# Tuning a minibinder against a Mesorhizobium DUF6984 protein

The target, a DUF6984 domain-containing protein from Mesorhizobium: MAIVLPLETEVLNELRLELLKFLSDHSGLSVPAAVSFTKMDDGDMGSFEAVAVGHSLTTKARLISDFAYTDVDGMGVLVSAFSDGHVISAVDFWRYDFGPILSFPEAKDLEAR

The starting design, an 81-residue helical minibinder: SDRELVVKLALLIAEYGELENQMRFKSLVLEQMKAGYADEMDRIVARHGEKAIEEGSVKSDEDVKKVLDEIEEEFDAVLSQ

Folding the sequences together gives this model.
Amino acid sequence: MAIVLPLETEVLNELRLELLKFLSDHSGLSVPAAVSFTKMDDGDMGSFEAVAVGHSLTTKARLISDFAYTDVDGMGVLVSAFSDGHVISAVDFWRYDFGPILSFPEAKDLEAR
Amino acid sequence: SDRELVVKLALLIAEYGELENQMRFKSLVLEQMKAGYADEMDRIVARHGEKAIEEGSVKSDEDVKKVLDEIEEEFDAVLSQ
């Protein structure tokens, strides 16, 4: 079951890290030893960037996988991983009604698309 | 549905473009939503999405930019009403 929002930033970042680990493992990519998370300005749909500490953010990333989960109100949410070829640097959330997500997924909530 | 086509186009844009183009697309869509033009946005984007899928016409970053330019032009027209 997805975790109901809102959450404290520290808790949310723990969930972002677990999601990043799952998506990276699925794609055969490693997770940097230290990563920071930045919320994207997408109307609270949940998208975030993952930047390895000491590295620069890049927008040269391409889609490498997509998943979906069902939010707590029944709305579908697309979860898409973007990679620069070395690491996943962004995870995009697209809630089908373009509204804010109401819950954050764990790996068990995701279905491959 | 129109909304499914919007999401499918978003995935197509991300596949052949880079993250920058996906971010551009989402920004354009959210601007229409914020301005109260969700129905118009859905119709416009779905039409472009259906055409792109049917014709297989989006296969490069250049194709993605062309589609986004066309959508932006129509969106600008809606915002100017």
């Amino acid at each position: 079951m997805a975790i109901v929002l809102p959450l404290e930033t520290e808790v949310l970042n723990e969930l972002r890290l677990e999601l990043l680990k799952f998506l990276s493992d699925h794609s055969g990519l490693s997770v940097p030893a230290a990563v920071s998370f930045t919320k994207m300005d997408d109307g609270d749909m949940g998208s975030f960037e993952a930047v390895a500490v000491g590295h620069s953010l890049t927008t040269k990333a391409r889609l490498i996988s997509d998943f979906a989960y069902t939010d707590v109100d029944g709305m579908g949410v697309l979860v898409s991983a973007f990679s620069d070829g070395h690491v996943i640097s962004a995870v995009d959330f697209w809630r089908y009604d373009f509204g804010p997500i109401l819950s954050f997924p764990e790996a068990k909530d995701l279905e491959a698309r | 549905s129109d909304r499914e086509l919007v999401v499918k186009l978003a995935l197509l844009i991300a596949e052949y473009g880079e993250l920058e183009n996906q971010m551009r697309f989402k920004s354009l869509v959210l601007e229409q939503m914020k301005a109260g033009y969700a129905d118009e946005m859905d119709r416009i984007v779905a039409r472009h999405g259906e055409k792109a899928i049917e014709e297989g016409s989006v296969k490069s970053d250049e194709d993605v930019k062309k589609v986004l330019d066309e959508i932006e032009e129509e969106f600008d027209a809606v915002l100017s009403q």

The site combined strands carrying target residues F82, D92 and W94 with loops carrying D42, Y96 and F98. The binder met this aromatic and acidic surface mainly through its first two helices. All structures and binding outcomes here were computed, not measured.

## Trial 1: E18G and D42M

This variant, set against the starting design, was predicted to be a stronger binder. In a binder loop, E18 had rested against target K60, while glycine made no lasting contact. On helix 3, the new methionine grazed target D97 where the aspartate had grazed F98.

The binder shifted, and its R3 gained a salt bridge to target D97, though it also approached the positive R95. The new fit may explain the gain, but neither swap was tested alone. Both were kept in what became the current lead.

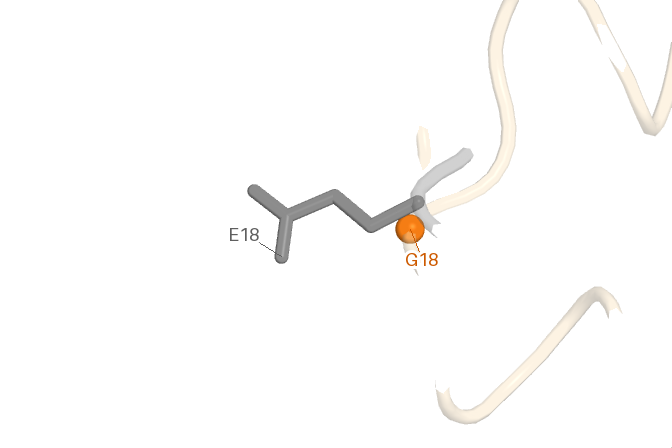
E18G, with the old binder overlaid on the new pose and no target residue near enough to draw; close-ups show old side chains in gray, new ones in orange and target residues in blue. These views use one predicted model apiece and draw its polar contacts as dashes; the text counts only contacts that most of the models share.

## Trial 2: I13N and F25L

Predicted recognition of the target was poorer than in the current lead. Binder I13 had packed against target W94, a contact the polar asparagine gave up. On helix 2, leucine kept F25's contact with target W94 but lost F98, and the pose moved. Thinner hydrophobic cover over these rings was the likely cost, and both swaps were dropped.

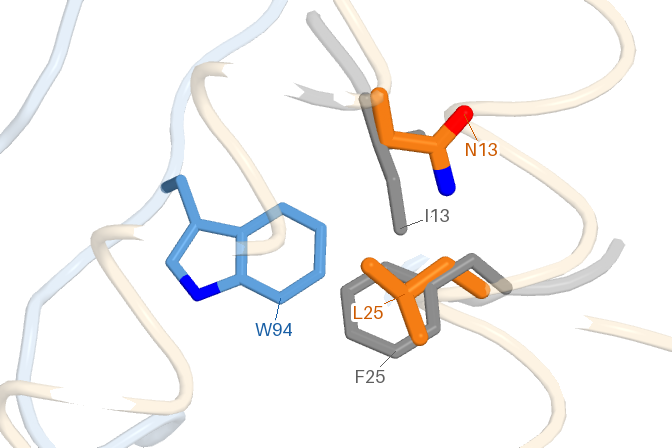
F25L and I13N beside target W94, with the old binder overlaid on the new pose.

## Trial 3: Q22Y

Modelled affinity following Q22Y turned out about the same. On helix 2, glutamine had touched only target W94, whereas tyrosine also reached F82 and hydrogen-bonded to D92. However, the binder shifted and its R3 lost the salt bridge to target D97, so gains and losses may have cancelled. Q22 stayed.

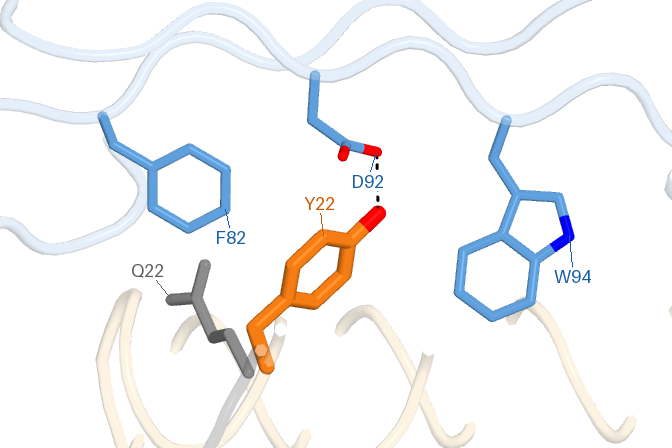
Q22Y with target F82, D92 and W94, the old binder overlaid on the new pose.

## Trial 4: V6Y and Q22W

Set against the current lead, this variant was a far weaker binder in the prediction. Binder Y6 kept valine's contact with target F98 and added a hydrogen bond to W94. Binder W22 reached beyond target W94 to F82 and D92, much as tyrosine had.

The pose changed, separating binder R3 from target D97. The bulky rings may have disturbed the fit, although the contacts hardly explain so large a drop. Neither swap was kept.

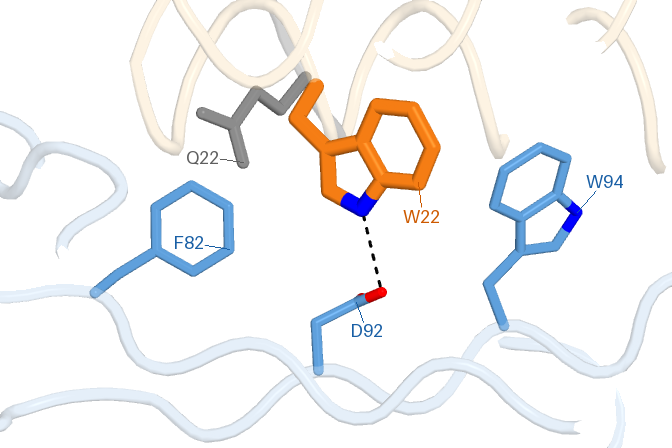
Q22W with target F82, D92 and W94, the old binder overlaid on the new pose.

## Trial 5: E50R and V67I

Computed recognition was about equal to that of the current lead. These positions, on binder helices 3 and 4, had no persistent contact with the target before or after, which probably explains why even a charge reversal mattered little. The lead stood.

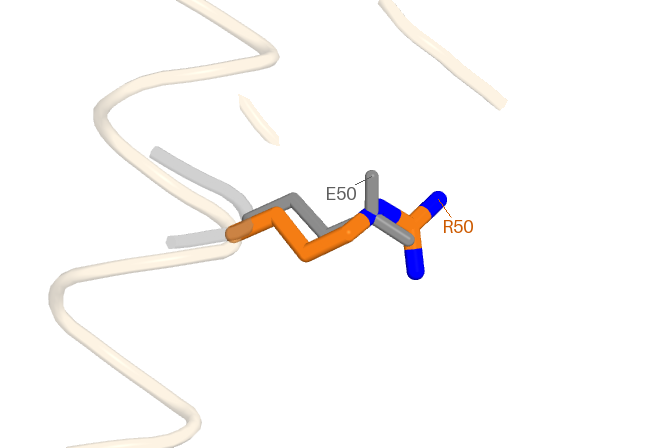
E50R, with no target residue near enough to draw.

## Trial 6: A10S

Predicted affinity following A10S came out higher. On helix 1, alanine had nestled against target W94 and Y96. Serine preserved that packing and added a hydrogen bond to the Y96 backbone. It was apparently small enough to fit beside the rings while offering the main chain a polar partner. A10S joined the current lead.

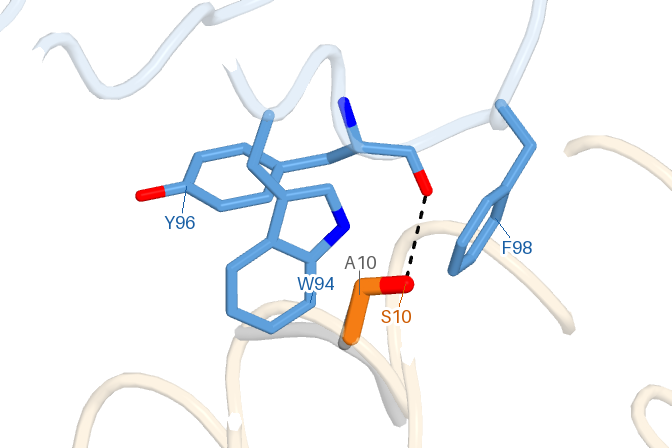
A10S with target W94, Y96 and F98.

## Trial 7: V7P and S10A

This variant was expected to bind far more weakly than the current lead. Binder V7 had touched target M75, Y96 and D97, but proline retained only Y96. Returning binder position 10 to alanine removed its hydrogen bond and packing with target Y96, and the pose shifted.

Undoing the previous gain probably hurt, and proline, which lacks a backbone NH, may also have distorted helix 1. Both swaps were discarded.

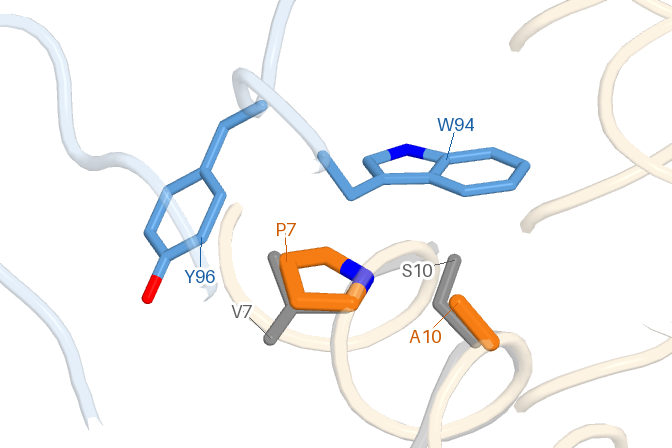
V7P and S10A near target W94 and Y96, with the old binder overlaid on the new pose.

## Trial 8: L19V and Q32M

In this variant, modelled recognition improved over the current lead. Binder V19 sat against target L63 and F82 just as leucine had, and neither residue at binder position 32 engaged the target consistently.

Nearby, binder M23 gained packing against target F82 and D92. The smaller valine may have let helix 2 settle, or M32 may have stabilized that helix, but their effects were not separated. Both were carried forward.

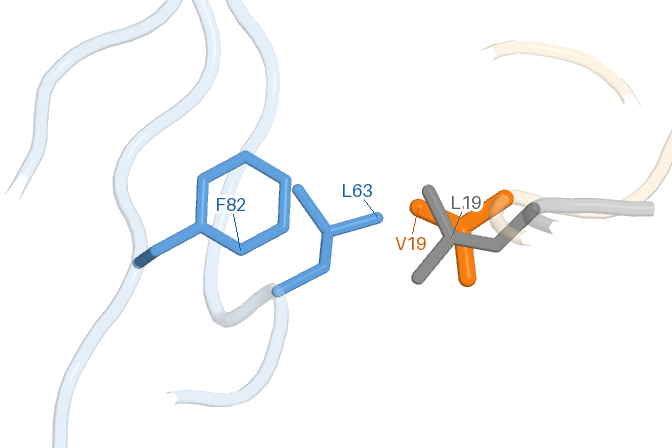
L19V beside target L63 and F82.

## Trial 9: F25L and K26E

Computed affinity following these swaps was far lower, and the binder could no longer be placed reliably. In the lead, binder F25 lay against target W94 and F98. Binder K26 formed a salt bridge with target D92, hydrogen-bonded to S47 and the F93 backbone, and packed against M45 and F98.

Glutamate would bring a negative charge up to target D92. That repulsion is a plausible cause, though F25L may have contributed. Neither was retained.

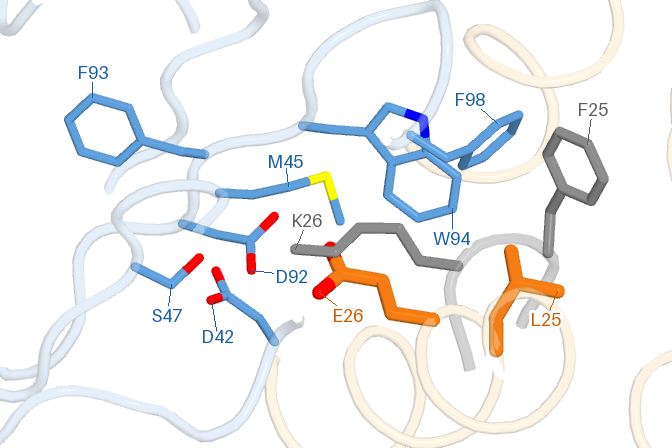
K26E and F25L with target D42, M45, S47, D92, F93, W94 and F98.

## Trial 10: D76E

The D76E variant, set against the current lead, was predicted to be a roughly equivalent binder. The swap lengthened a helix 4 side chain without changing its charge, and neither version held a contact with the target. D76 remained.

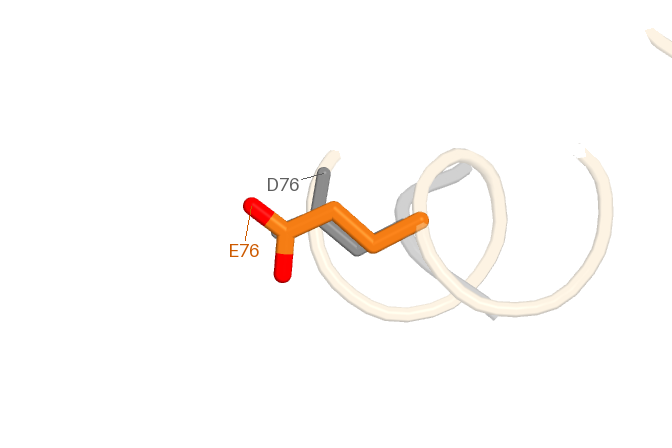
D76E, with no target residue close enough to show.

## Trial 11: L30V

In the L30V variant, predicted recognition about matched the current lead. Valine on helix 2 leaned on target D42 as leucine had. Binder K26 and M33 picked up packing with target D42 and F98 respectively, while binder K34 lost its hydrogen bond to the target D41 backbone. The trade appeared even, and L30 stayed.

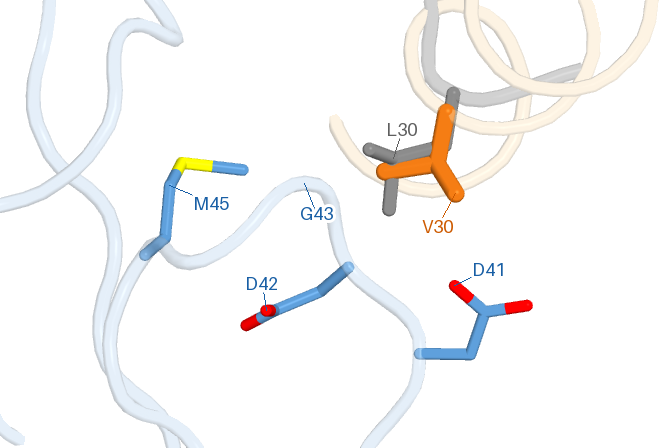
L30V with target D41, D42, G43 and M45.

## Trial 12: V6N and S10G

Modelled affinity after this pair turned out far lower. Binder V6 had packed against target F98, but asparagine only brushed it and Y96. Binder G10 lost serine's hydrogen bond and scarcely reached target W94, while binder R3 lost a salt bridge to target D73.

Helix 1 seemed to lose its grip on the aromatic patch, and both new residues also tend to destabilize helices. The lead was unchanged.

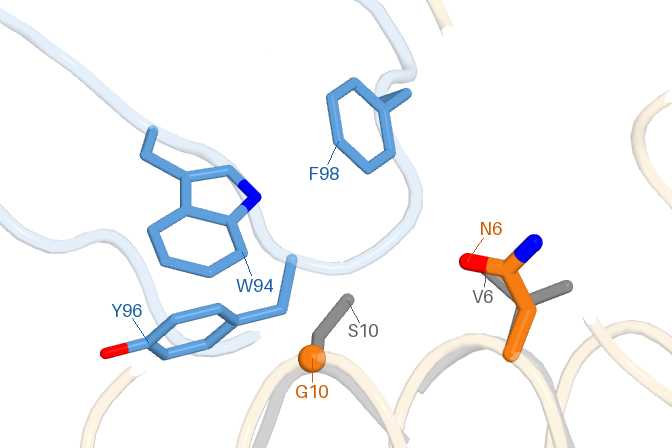
S10G and V6N with target W94, Y96 and F98.

## Trial 13: A14S and Q22L

Compared with the current lead, this variant was computed to be a much weaker binder. Binder A14 had packed against target W94 and Y96, with a backbone hydrogen bond to R113. Serine still bonded to R113 but lost the packing. Binder L22 touched target W94 as glutamine had, while binder I13 lost hold of that ring.

Reduced cover over the aromatics may have mattered, but the blame cannot be assigned to one swap. Both were dropped.

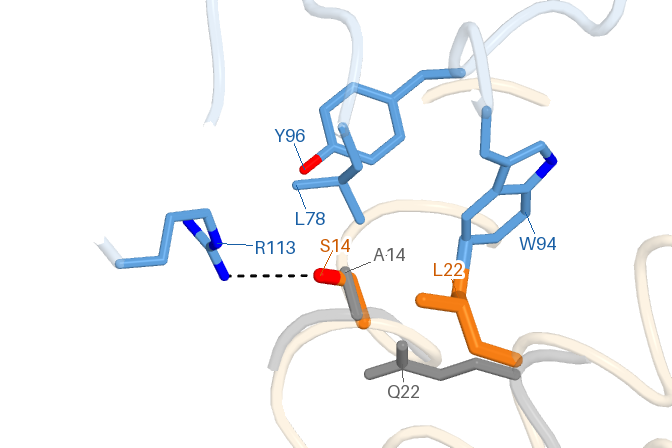
A14S and Q22L with target L78, W94, Y96 and R113.

## Trial 14: A14E

With A14E, expected recognition was on a par with the current lead. The binder's glutamate kept alanine's packing against target W94 and Y96, reached L78, hydrogen-bonded to Y96 and formed a salt bridge with R113. The cost of stripping water from a charged group may have offset these additions. A14 stayed.

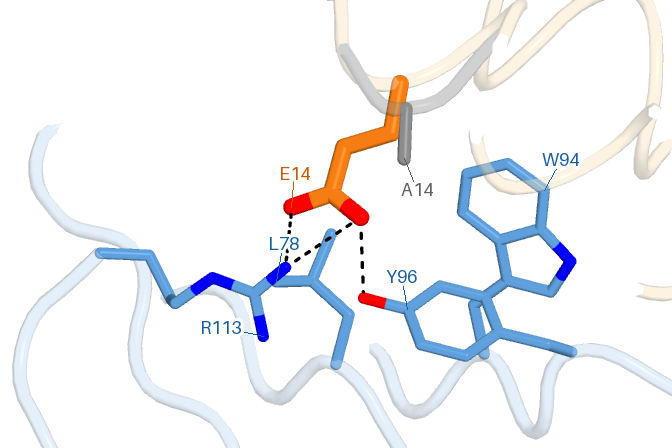
A14E with target L78, W94, Y96 and R113.

## Trial 15: K26Y and L30R

Predicted affinity following these swaps fell sharply. Binder Y26 kept hydrogen bonds to target S47 and the F93 backbone but could not form lysine's salt bridge with D92. Binder R30 took over that bridge while still touching target D42.

Elsewhere, binder V19 and M23 lost contact with target F82 and D92 respectively. Supplying the charge from another position apparently could not reproduce the lysine's fit, although either bulky newcomer may have interfered. Neither was kept.

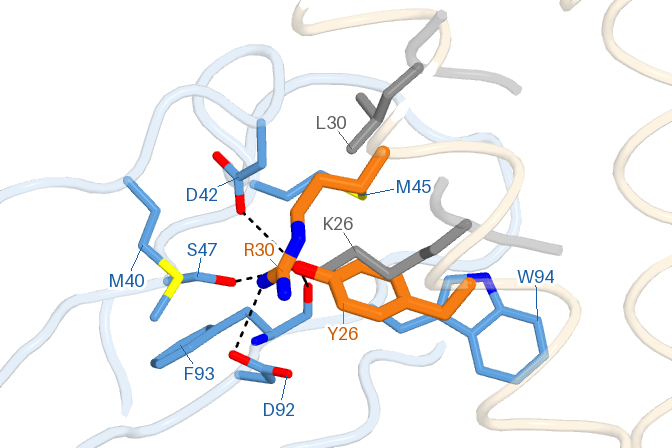
K26Y and L30R with target M40, D42, M45, S47, D92, F93 and W94.

## Trial 16: A14R and K26M

Against the current lead, this variant was predicted to bind far more weakly, and no dependable binding arrangement emerged. Methionine at binder position 26 resembles lysine in shape but lacks the amine that engaged target D92, S47 and F93. Arginine at binder position 14 would put bulk and positive charge near target R113. Either could have hurt, and both were discarded.

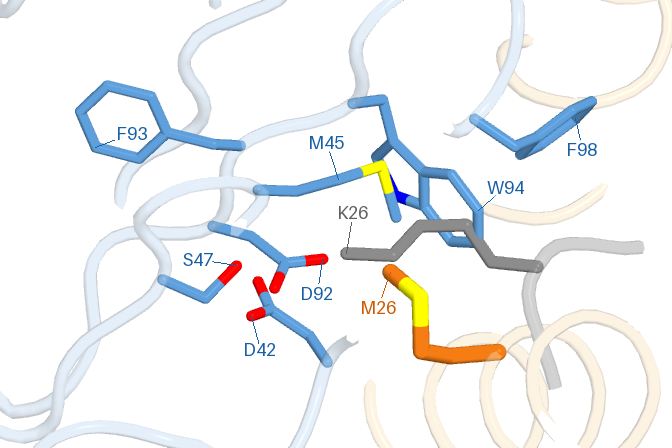
K26M with target D42, M45, S47, D92, F93, W94 and F98.

## The final design

The best design came from trial 8 and carried A10S, E18G, L19V, Q32M and D42M. It was predicted to bind far better than the start.

Its sequence: SDRELVVKLSLLIAEYGGVENQMRFKSLVLEMMKAGYADEMMRIVARHGEKAIEEGSVKSDEDVKKVLDEIEEEFDAVLSQ

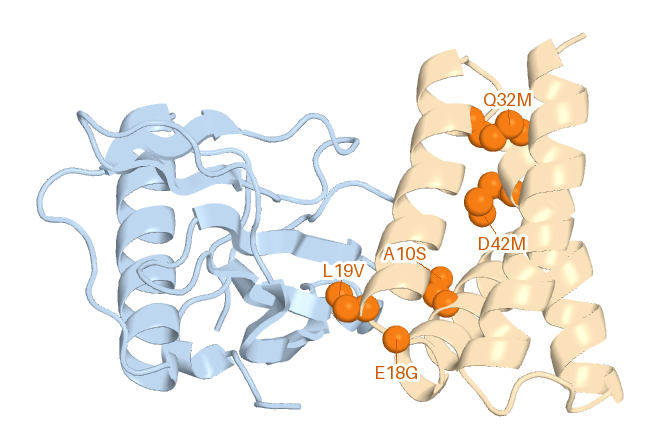
The final complex, with the target in pale blue, the binder in pale orange and side chains that differ from the start as orange spheres.

## What this target wants from a binder

The predictions favored hydrophobic cover over target W94, Y96 and F98, supplied by binder V6, V7, I13, A14 and F25. Binder V19 and M23 extended that packing to target F82. At binder position 10, they preferred a small serine that could hydrogen-bond to the target Y96 backbone.

They also favored positive charges facing the target's acids. Binder K26 paired with target D92, and every variant replacing it fared far worse, though each carried a second swap. Binder R3 bridged to target D73 and D97, and binder K34 to target D41.

The changes to avoid, all inferred from paired swaps, were replacing K26, putting proline or glycine on the contact face of helix 1, and trading its packing for short polar side chains. Extra contacts alone did not ensure better predicted binding: Q22Y and A14E brought no clear gain, and large rings at both binder positions 6 and 22 did far worse.